# Fitting a helical minibinder to the loops of a Dabb protein

A site made of loops poses an awkward chemical problem. Charged side chains lie beside prolines and glycines, and backbone groups that a helix or sheet would satisfy are left facing water. A binder has to cover the small nonpolar patches without stranding the polar groups between them. Here the site belonged to a Dabb domain-containing protein from Ceratobasidium sp. AG-Ba, and the binder was a helical miniprotein of 73 residues. All the structures and outcomes below were predicted by computation, and none was checked in the laboratory.

Target sequence: MIQHVVFWKIRPDLDKKEAEKAIKDALGAVPGPVKPMQFSPPQPHSHTHGWDFGFTAYFESPETLEKYVKSDAHQKVVKEVIDPRVVPDETGKKGDYLAYDLQVDDSLL

Starting binder: NMSLAEVQEQLANLKYYYDTLRTKLKNAEADDVAYRQELRRKMARAIVAMAEVREDIAAKKAGGGGHHHHNQQ

The predicted pose of the binder on its target:
């Protein structure tokens, strides 16, 4: 099983709560994860390094995660909802993010 | 290939990214020399990227045509 973990930086000129809700509602509606996605800002920590919103999600395999990532529904949410609300990367073509995918045991679910 | 609208959006995003770096540099500790130098290098690369995108916008206005790109999150 794969735990898919993604962090963003919400654009500082936006209403943070409104941006978080828009991302959560839109991305949370995309099919693929084996359980409902969990979204939150981080708990206070000196080493968050500016990452201020994100989620965890579970997939049965790397193959189901790849199918989810490449799906039209996912790509539409990224382009229309996420990218306009997060600080862009250095290319300017997409929102910046940190991704960290973990191999996990099914017994943790 | 990106559309004119997509390349114009890319320029707006690069300006936003640059302003984010400028704010970080303004707020950085004066004695954090390595971090400040890293921010300056990123800002210089962003200036070059914006110049390249401005040229692409000019070319598309002269010739027209667009495309889109793939993303993973």
């Amino acid at each position: 099983m794969i735990q898919h973990v993604v962090f963003w930086k919400i654009r500082p000129d936006l209403d943070k709560k409104e941006a978080e809700k828009a991302i959560k509602d839109a991305l949370g509606a995309v099919p693929g994860p084996v359980k409902p996605m969990q979204f939150s800002p981080p708990q206070p920590h000196s080493h968050t390094h500016g990452w201020d919103f994100g989620f965890t999600a579970y997939f049965e395999s790397p193959e189901t995660l790849e199918k989810y990532v490449k799906s039209d529904a996912h790509q539409k949410v990224v382009k229309e909802v996420i990218d306009p609300r997060v600080v862009p990367d250095e290319t300017g073509k997409k929102g910046d993010y940190l991704a960290y995918d973990l191999q996990v045991d099914d017994s943790l679910l | 290939n990106m559309s004119l609208a997509e390349v114009q959006e890319q320029l707006a995003n690069l300006k936003y990214y640059y302003d984010t770096l400028r704010t970080k540099l303004k707020n950085a500790e004066a004695d954090d020399v390595a971090y400040r130098q890293e921010l300056r290098r990123k800002m210089a690369r962003a200036i070059v990227a914006m110049a390249e995108v401005r040229e692409d916008i000019a070319a598309k206005k002269a010739g027209g045509g667009g495309h889109h790109h793939h993303n993973q999150q």

The binder initially met the target mainly through its first helix. Binder Q10, N13, L14 and Y17 lay along the target loop running from P88 to K93, while binder Y16 reached across to target R11, P12 and D13. Each round made one or more replacements in the current lead, at first the starting design, and was compared with it.

## The first helix and the loops around target P88

Round 1 combined Q10->M, Y16->F and Q72->E, and the variant ranked lower. Binder M10 still rested against target G92 and K93, but lacked glutamine's hydrogen bond to the T91 backbone. Likewise, binder F16 covered target R11, P12, D13 and P88 as tyrosine had, but had no hydroxyl to bond with D13. Position 72, in the binder's tail, made no lasting contact in either form. The lost hydrogen bonds were a plausible cause, though their separate costs could not be told apart.

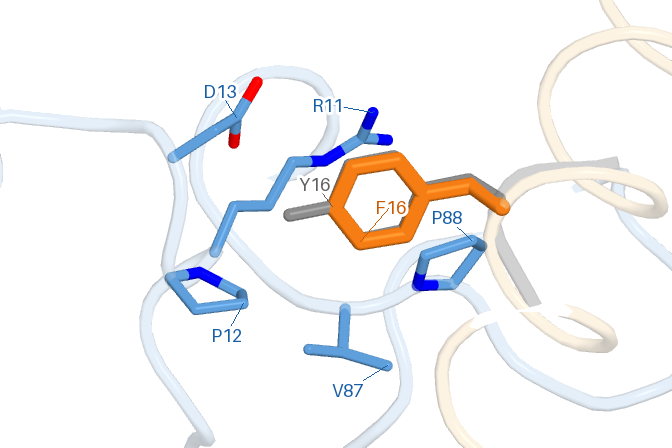
Binder Y16->F beside target R11, P12, D13, V87 and P88, with the old side chain gray, the new one orange and target residues blue. In every panel, a dashed line is a polar contact in that particular model; only those that persist from model to model count as bonds in the text.

In round 2, N27->K left the ranking about where it was. Neither side chain at this position of the first helix engaged the target steadily, so the added charge apparently had nothing to act on. The current lead was kept.

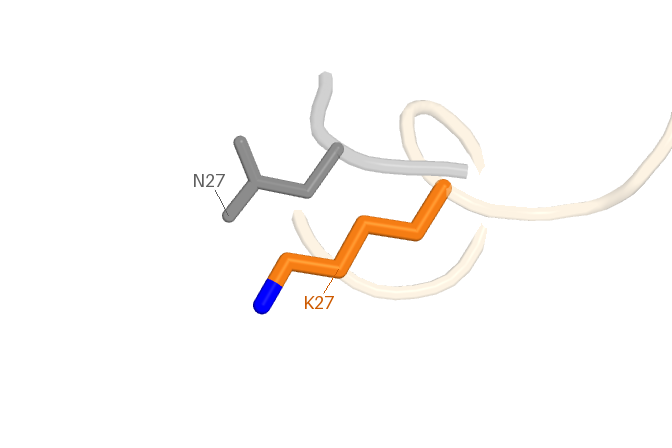
Binder N27->K, with no target residue near enough to draw.

Round 3 brought together Q10->M, Y17->R and R45->Y, and ranked far lower. Binder R17 kept tyrosine's contacts with target D89 and E90, adding a hydrogen bond to the P88 backbone and a salt bridge with D96. In the second helix, binder Y45 leaned on target E90, which arginine had only grazed. However, M10 again lacked the bond to target T91, and the binder shifted, losing the salt bridge from its E6 to target K79 and the contact of its Y16 with target P88. Attractive new contacts evidently did not compensate for the rest, and no single replacement could be blamed.

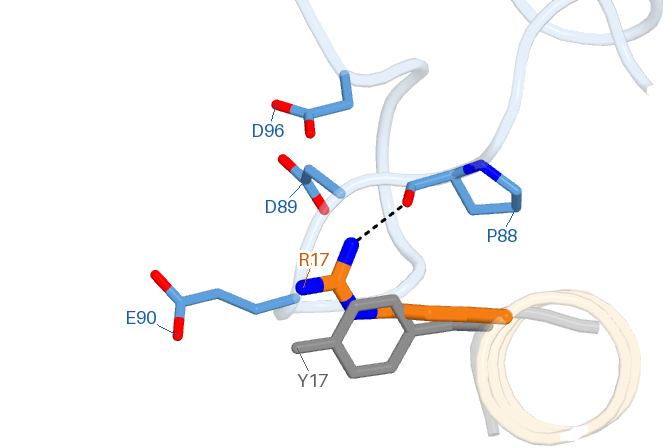
Binder Y17->R with target P88, D89, E90 and D96.

With N13->R alone, round 4 ranked far lower, and the binder could no longer be placed reliably. Binder N13 had nestled against target P88 and G92, hydrogen bonding to R11 and to the G92 backbone. A short amide, able to both donate and accept hydrogen bonds, suited that spot. Arginine was probably too long, and it would have brought positive charge close to target R11.

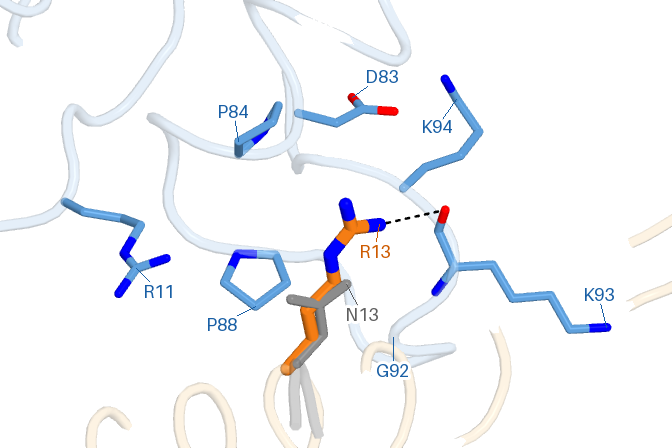
Binder N13->R amid target R11, D83, P84, P88, G92, K93 and K94.

## The binder's tail and the contact face of its first helix

The H68->Q replacement of round 5 made no real difference to the ranking and was not kept. This residue sat in the binder's histidine-rich tail, with no stable hold on the target before or after.

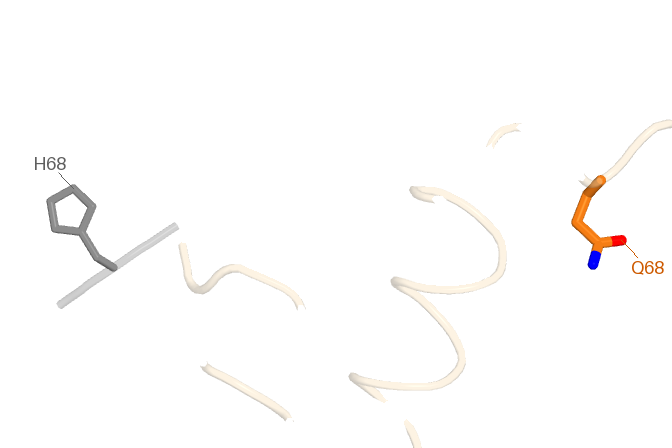
Binder H68->Q, with the old binder laid onto the new pose and no target residue close enough to show.

Round 6 tried Q10->D, N13->H and Y17->I, which together ranked far lower. The predicted placement was too uncertain to yield new contacts, but the old ones suggested reasons. Aspartate was shorter than binder Q10 and could not donate a hydrogen bond to the backbone of target T91. Histidine put a ring where binder N13 had fitted against target G92, and isoleucine offered no polar group to target D89 and E90. Any of these could have contributed.

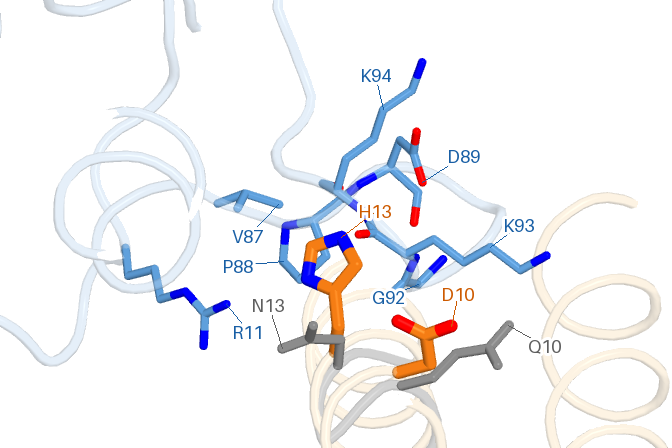
Binder N13->H and Q10->D, laid onto the earlier design's pose, near target R11, V87, P88, D89, G92, K93 and K94.

The ranking was also far lower for E6->K, Y16->E and T20->N in round 7, which produced no dependable binding arrangement. Binder E6 had paired with target K79, and lysine would have turned that attraction into repulsion. Glutamate at binder position 16 removed the ring covering target P12 and P88 and would have set an acid near D13. Binder T20 had merely brushed target V87. The two charge changes were the more obvious suspects, although neither was tested alone.

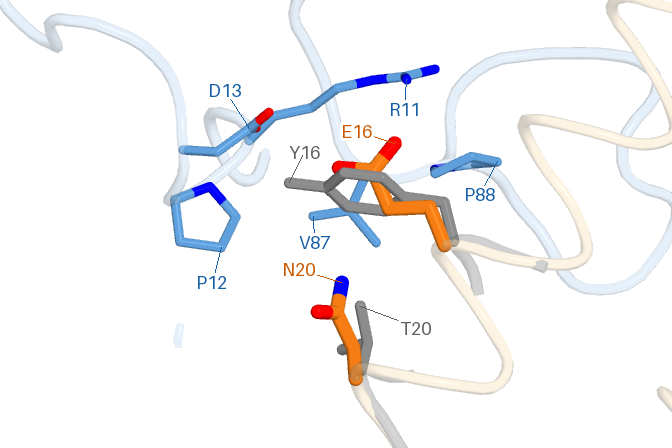
Binder Y16->E and T20->N, laid onto the earlier design's pose, with target R11, P12, D13, V87 and P88.

Round 8 made the single replacement Y17->E and ranked far lower. The tyrosine had lain against target D89 and E90, whereas the glutamate variant found no convincing position. Placing another carboxylate beside those acidic residues probably caused repulsion, on top of the lost ring surface.

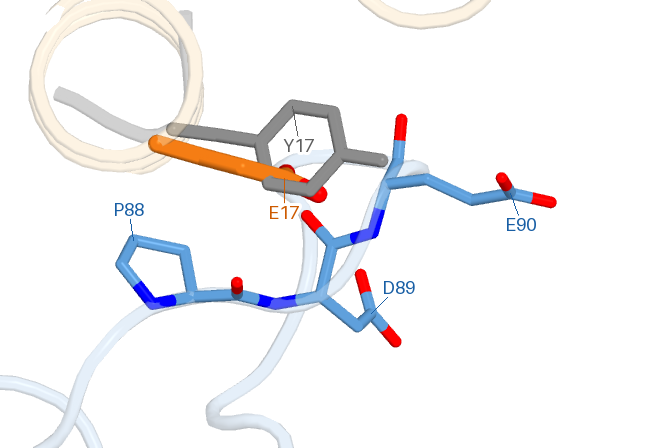
Binder Y17->E, laid onto the earlier design's pose, beside target P88, D89 and E90.

In round 9, Q73->L ranked about level with the current lead, which stayed in place. The binder's last residue had no persistent target contact in either form, so a more hydrophobic side chain seemingly had nothing to cover.

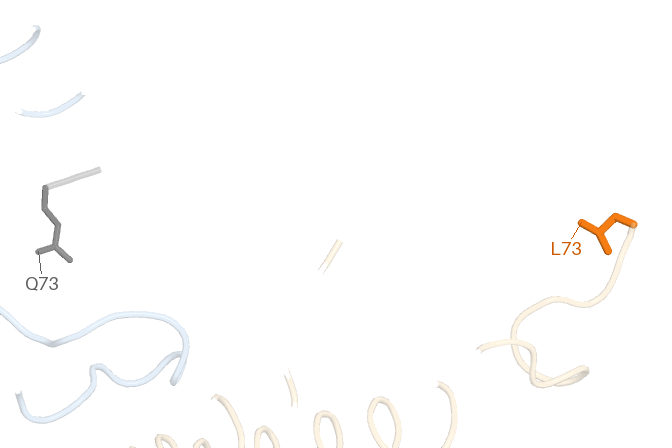
Binder Q73->L, with the old binder laid onto the new pose and no target residue within drawing range.

Y16->W, in round 10, ranked lower. The larger ring still touched target P12 and P88 and now reached V87, but it gave up R11 and D13, including the hydrogen bond to D13, and the binder moved. This suggested that tyrosine's shape and terminal hydroxyl were worth more here than extra aromatic surface.

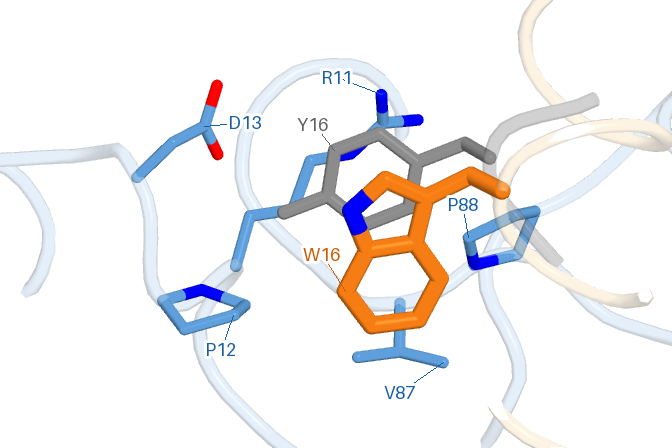
Binder Y16->W among target R11, P12, D13, V87 and P88.

Round 11 joined Y16->H, H69->F and Q72->E, and the result ranked far lower, with its placement unresolved. Binder positions 69 and 72 had not been holding the target, which pointed to position 16 without proving it responsible. Histidine's smaller ring may have been unable to cover target P12 and P88 while also reaching D13.

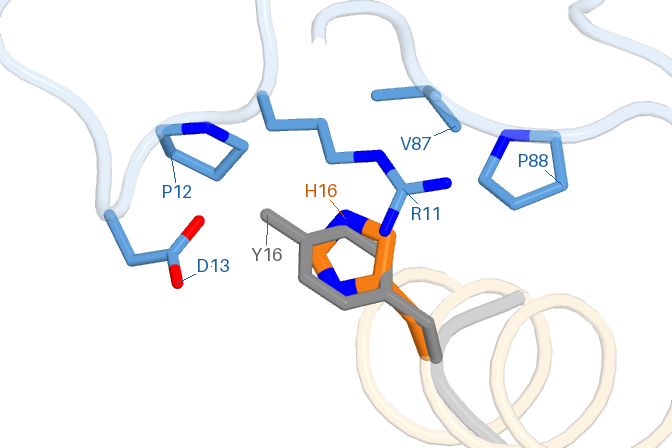
Binder Y16->H, laid onto the earlier design's pose, with target R11, P12, D13, V87 and P88.

When Q10->Y was tried in round 12, the design ranked far lower and had no trustworthy pose. Binder Q10 had followed target G92 and K93 while bonding to the T91 backbone, something a rigid ring probably could not reproduce. Methionine, aspartate and tyrosine had now each appeared here in lower-ranking variants, consistent with a preference for a flexible, neutral amide, though only tyrosine was tested alone.

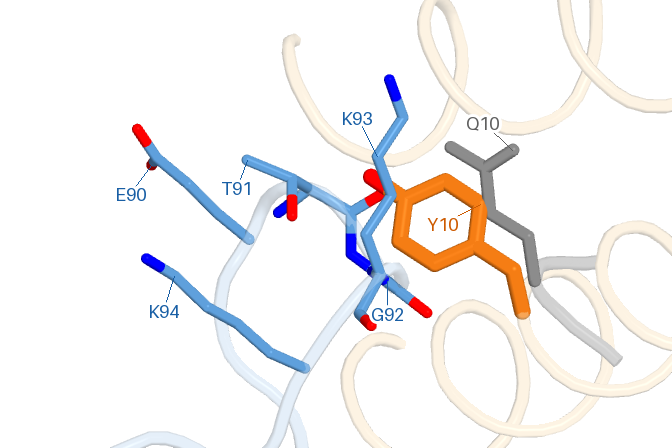
Binder Q10->Y, laid onto the earlier design's pose, next to target E90, T91, G92, K93 and K94.

## The surface near target V87 and the second helix

Round 13 introduced T20->Y, which ranked far higher and became the current lead. Where threonine had scarcely reached target V87, tyrosine lay against K9, P12 and V87. Proline, valine and the hydrocarbon stem of lysine all offer good surfaces for an aromatic ring, so it probably filled space that threonine had left open.

The binder also settled into a different position. Its loop residue D32 gained a hydrogen bond to target H49, and Y35 in its second helix came to rest on the same histidine. Binder K24 no longer crowded the like charge of target K9. In exchange, binder E6 lost its salt bridge with target K79, and binder N13 lost its bond to target R11. The gain belonged to one replacement, but may have come partly through this wider rearrangement.

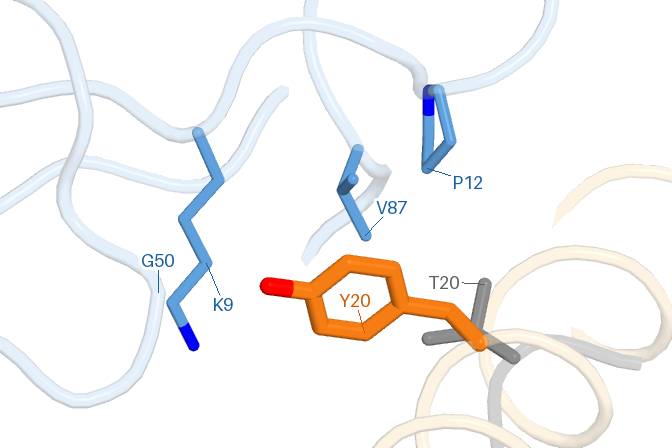
Binder T20->Y with target K9, P12, G50 and V87.

In round 14, L14->S, Y17->R and Y20->T gave a design that ranked far lower and could not be docked with any certainty. Restoring threonine removed the ring that had just covered target K9, P12 and V87. Serine took away most of the surface that binder L14 had laid against target T91 and G92. With both losses present, the round said little about arginine at binder position 17, beside target D89 and E90.

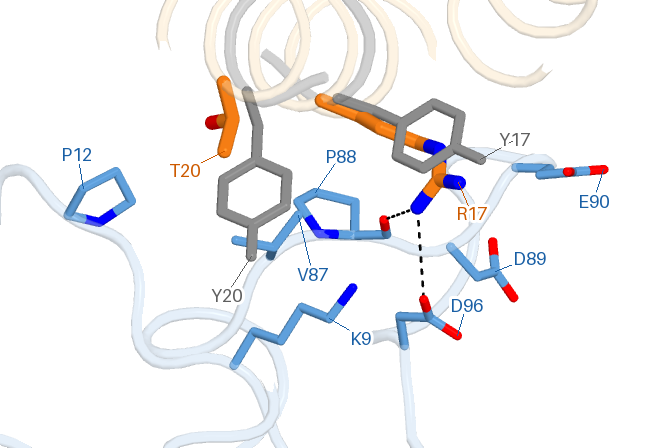
Binder Y17->R and Y20->T with target K9, P12, V87, P88, D89, E90 and D96.

The ranking barely moved with E52->D in round 15, and the replacement was dropped. This second-helix position had no steady partner on the target, and shortening the side chain preserved its charge.

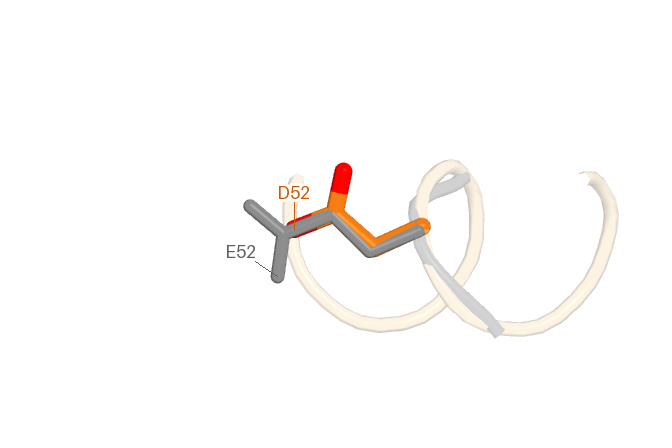
Binder E52->D, with no target residue near enough to appear.

## The target's acidic loop and H49

Round 16 combined Y17->R, K24->Q and H70->F; it ranked higher, and all three were carried forward. As in round 3, binder R17 retained the contacts with target D89 and E90, hydrogen bonded to the P88 backbone and formed a salt bridge with D96. A long, positive hydrogen-bond donor complemented this acidic loop. Binder position 24 only skimmed target G50 before and after, and position 70 stayed out of steady contact. Elsewhere, binder Y35 gained a hydrogen bond to the backbone of target H49, while binder K42 came near the like-charged target K9.

Arginine was the likeliest contributor, but it was never tested alone. Its two earlier appearances had been in far lower-ranking variants that lacked binder Y20 and also altered Q10 or L14, so its value may have depended on those neighbours.

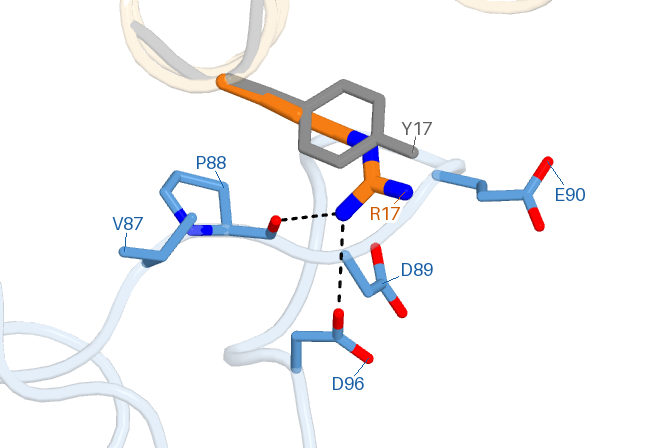
Binder Y17->R with target V87, P88, D89, E90 and D96.

In round 17, Y35->F ranked about the same, leaving the current lead unchanged. Phenylalanine kept the contact with target H49 but lost the bond to its backbone, which binder Q24 now supplied. Either the ring mattered more than the hydroxyl, or the glutamine made up for the loss.

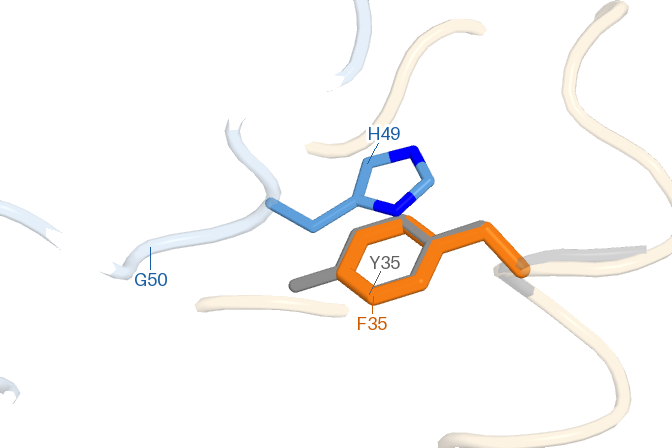
Binder Y35->F beside target H49 and G50.

## The assembled interface

The best design overall came from round 16 and carried Y17->R, T20->Y, K24->Q and H70->F. It ranked far higher than the starting binder, and its interface was predicted with confidence.

Final binder: NMSLAEVQEQLANLKYRYDYLRTQLKNAEADDVAYRQELRRKMARAIVAMAEVREDIAAKKAGGGGHHHFNQQ

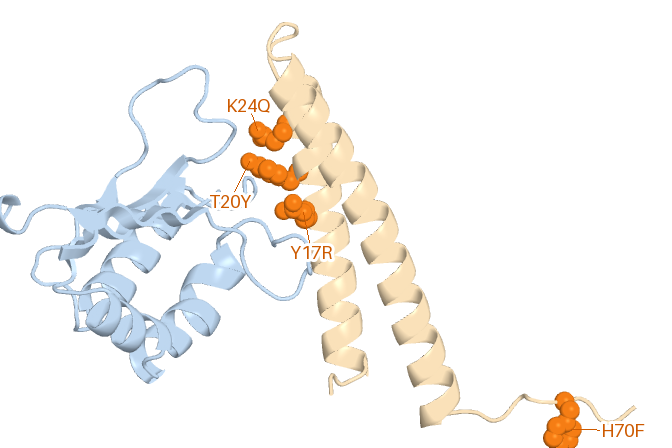
The whole final complex, with the target pale blue, the binder pale orange and the side chains that differ from the start shown as orange spheres.

## What this target wants from a binder

The predictions favored a helix that combined ring contacts with well-placed polar groups. The clearest gain came from tyrosine at binder position 20, over target K9, P12 and V87. Binder position 16 also favored tyrosine, covering target P12 and P88 while bonding to D13. Along the target's T91 to K93 stretch, the preferred arrangement kept the amides of binder Q10 and N13 bonded to the backbone, with L14 providing nonpolar cover. Binder position 17 appeared to suit arginine, reaching target P88 and D96, when the surrounding contacts were intact.

At the edges, binder M2 touched target K93, binder R45 paired with target E90, and binder D32 and Y35 held target H49, where phenylalanine served about as well as tyrosine. Replacements made alone in the tail or at binder positions 27 and 52 offered no predicted benefit.

The predictions argued against an acid at binder position 17, bulky side chains in place of the amides at 10 and 13, and a return to threonine at 20. They also disfavored replacing binder Y16, even with another aromatic residue.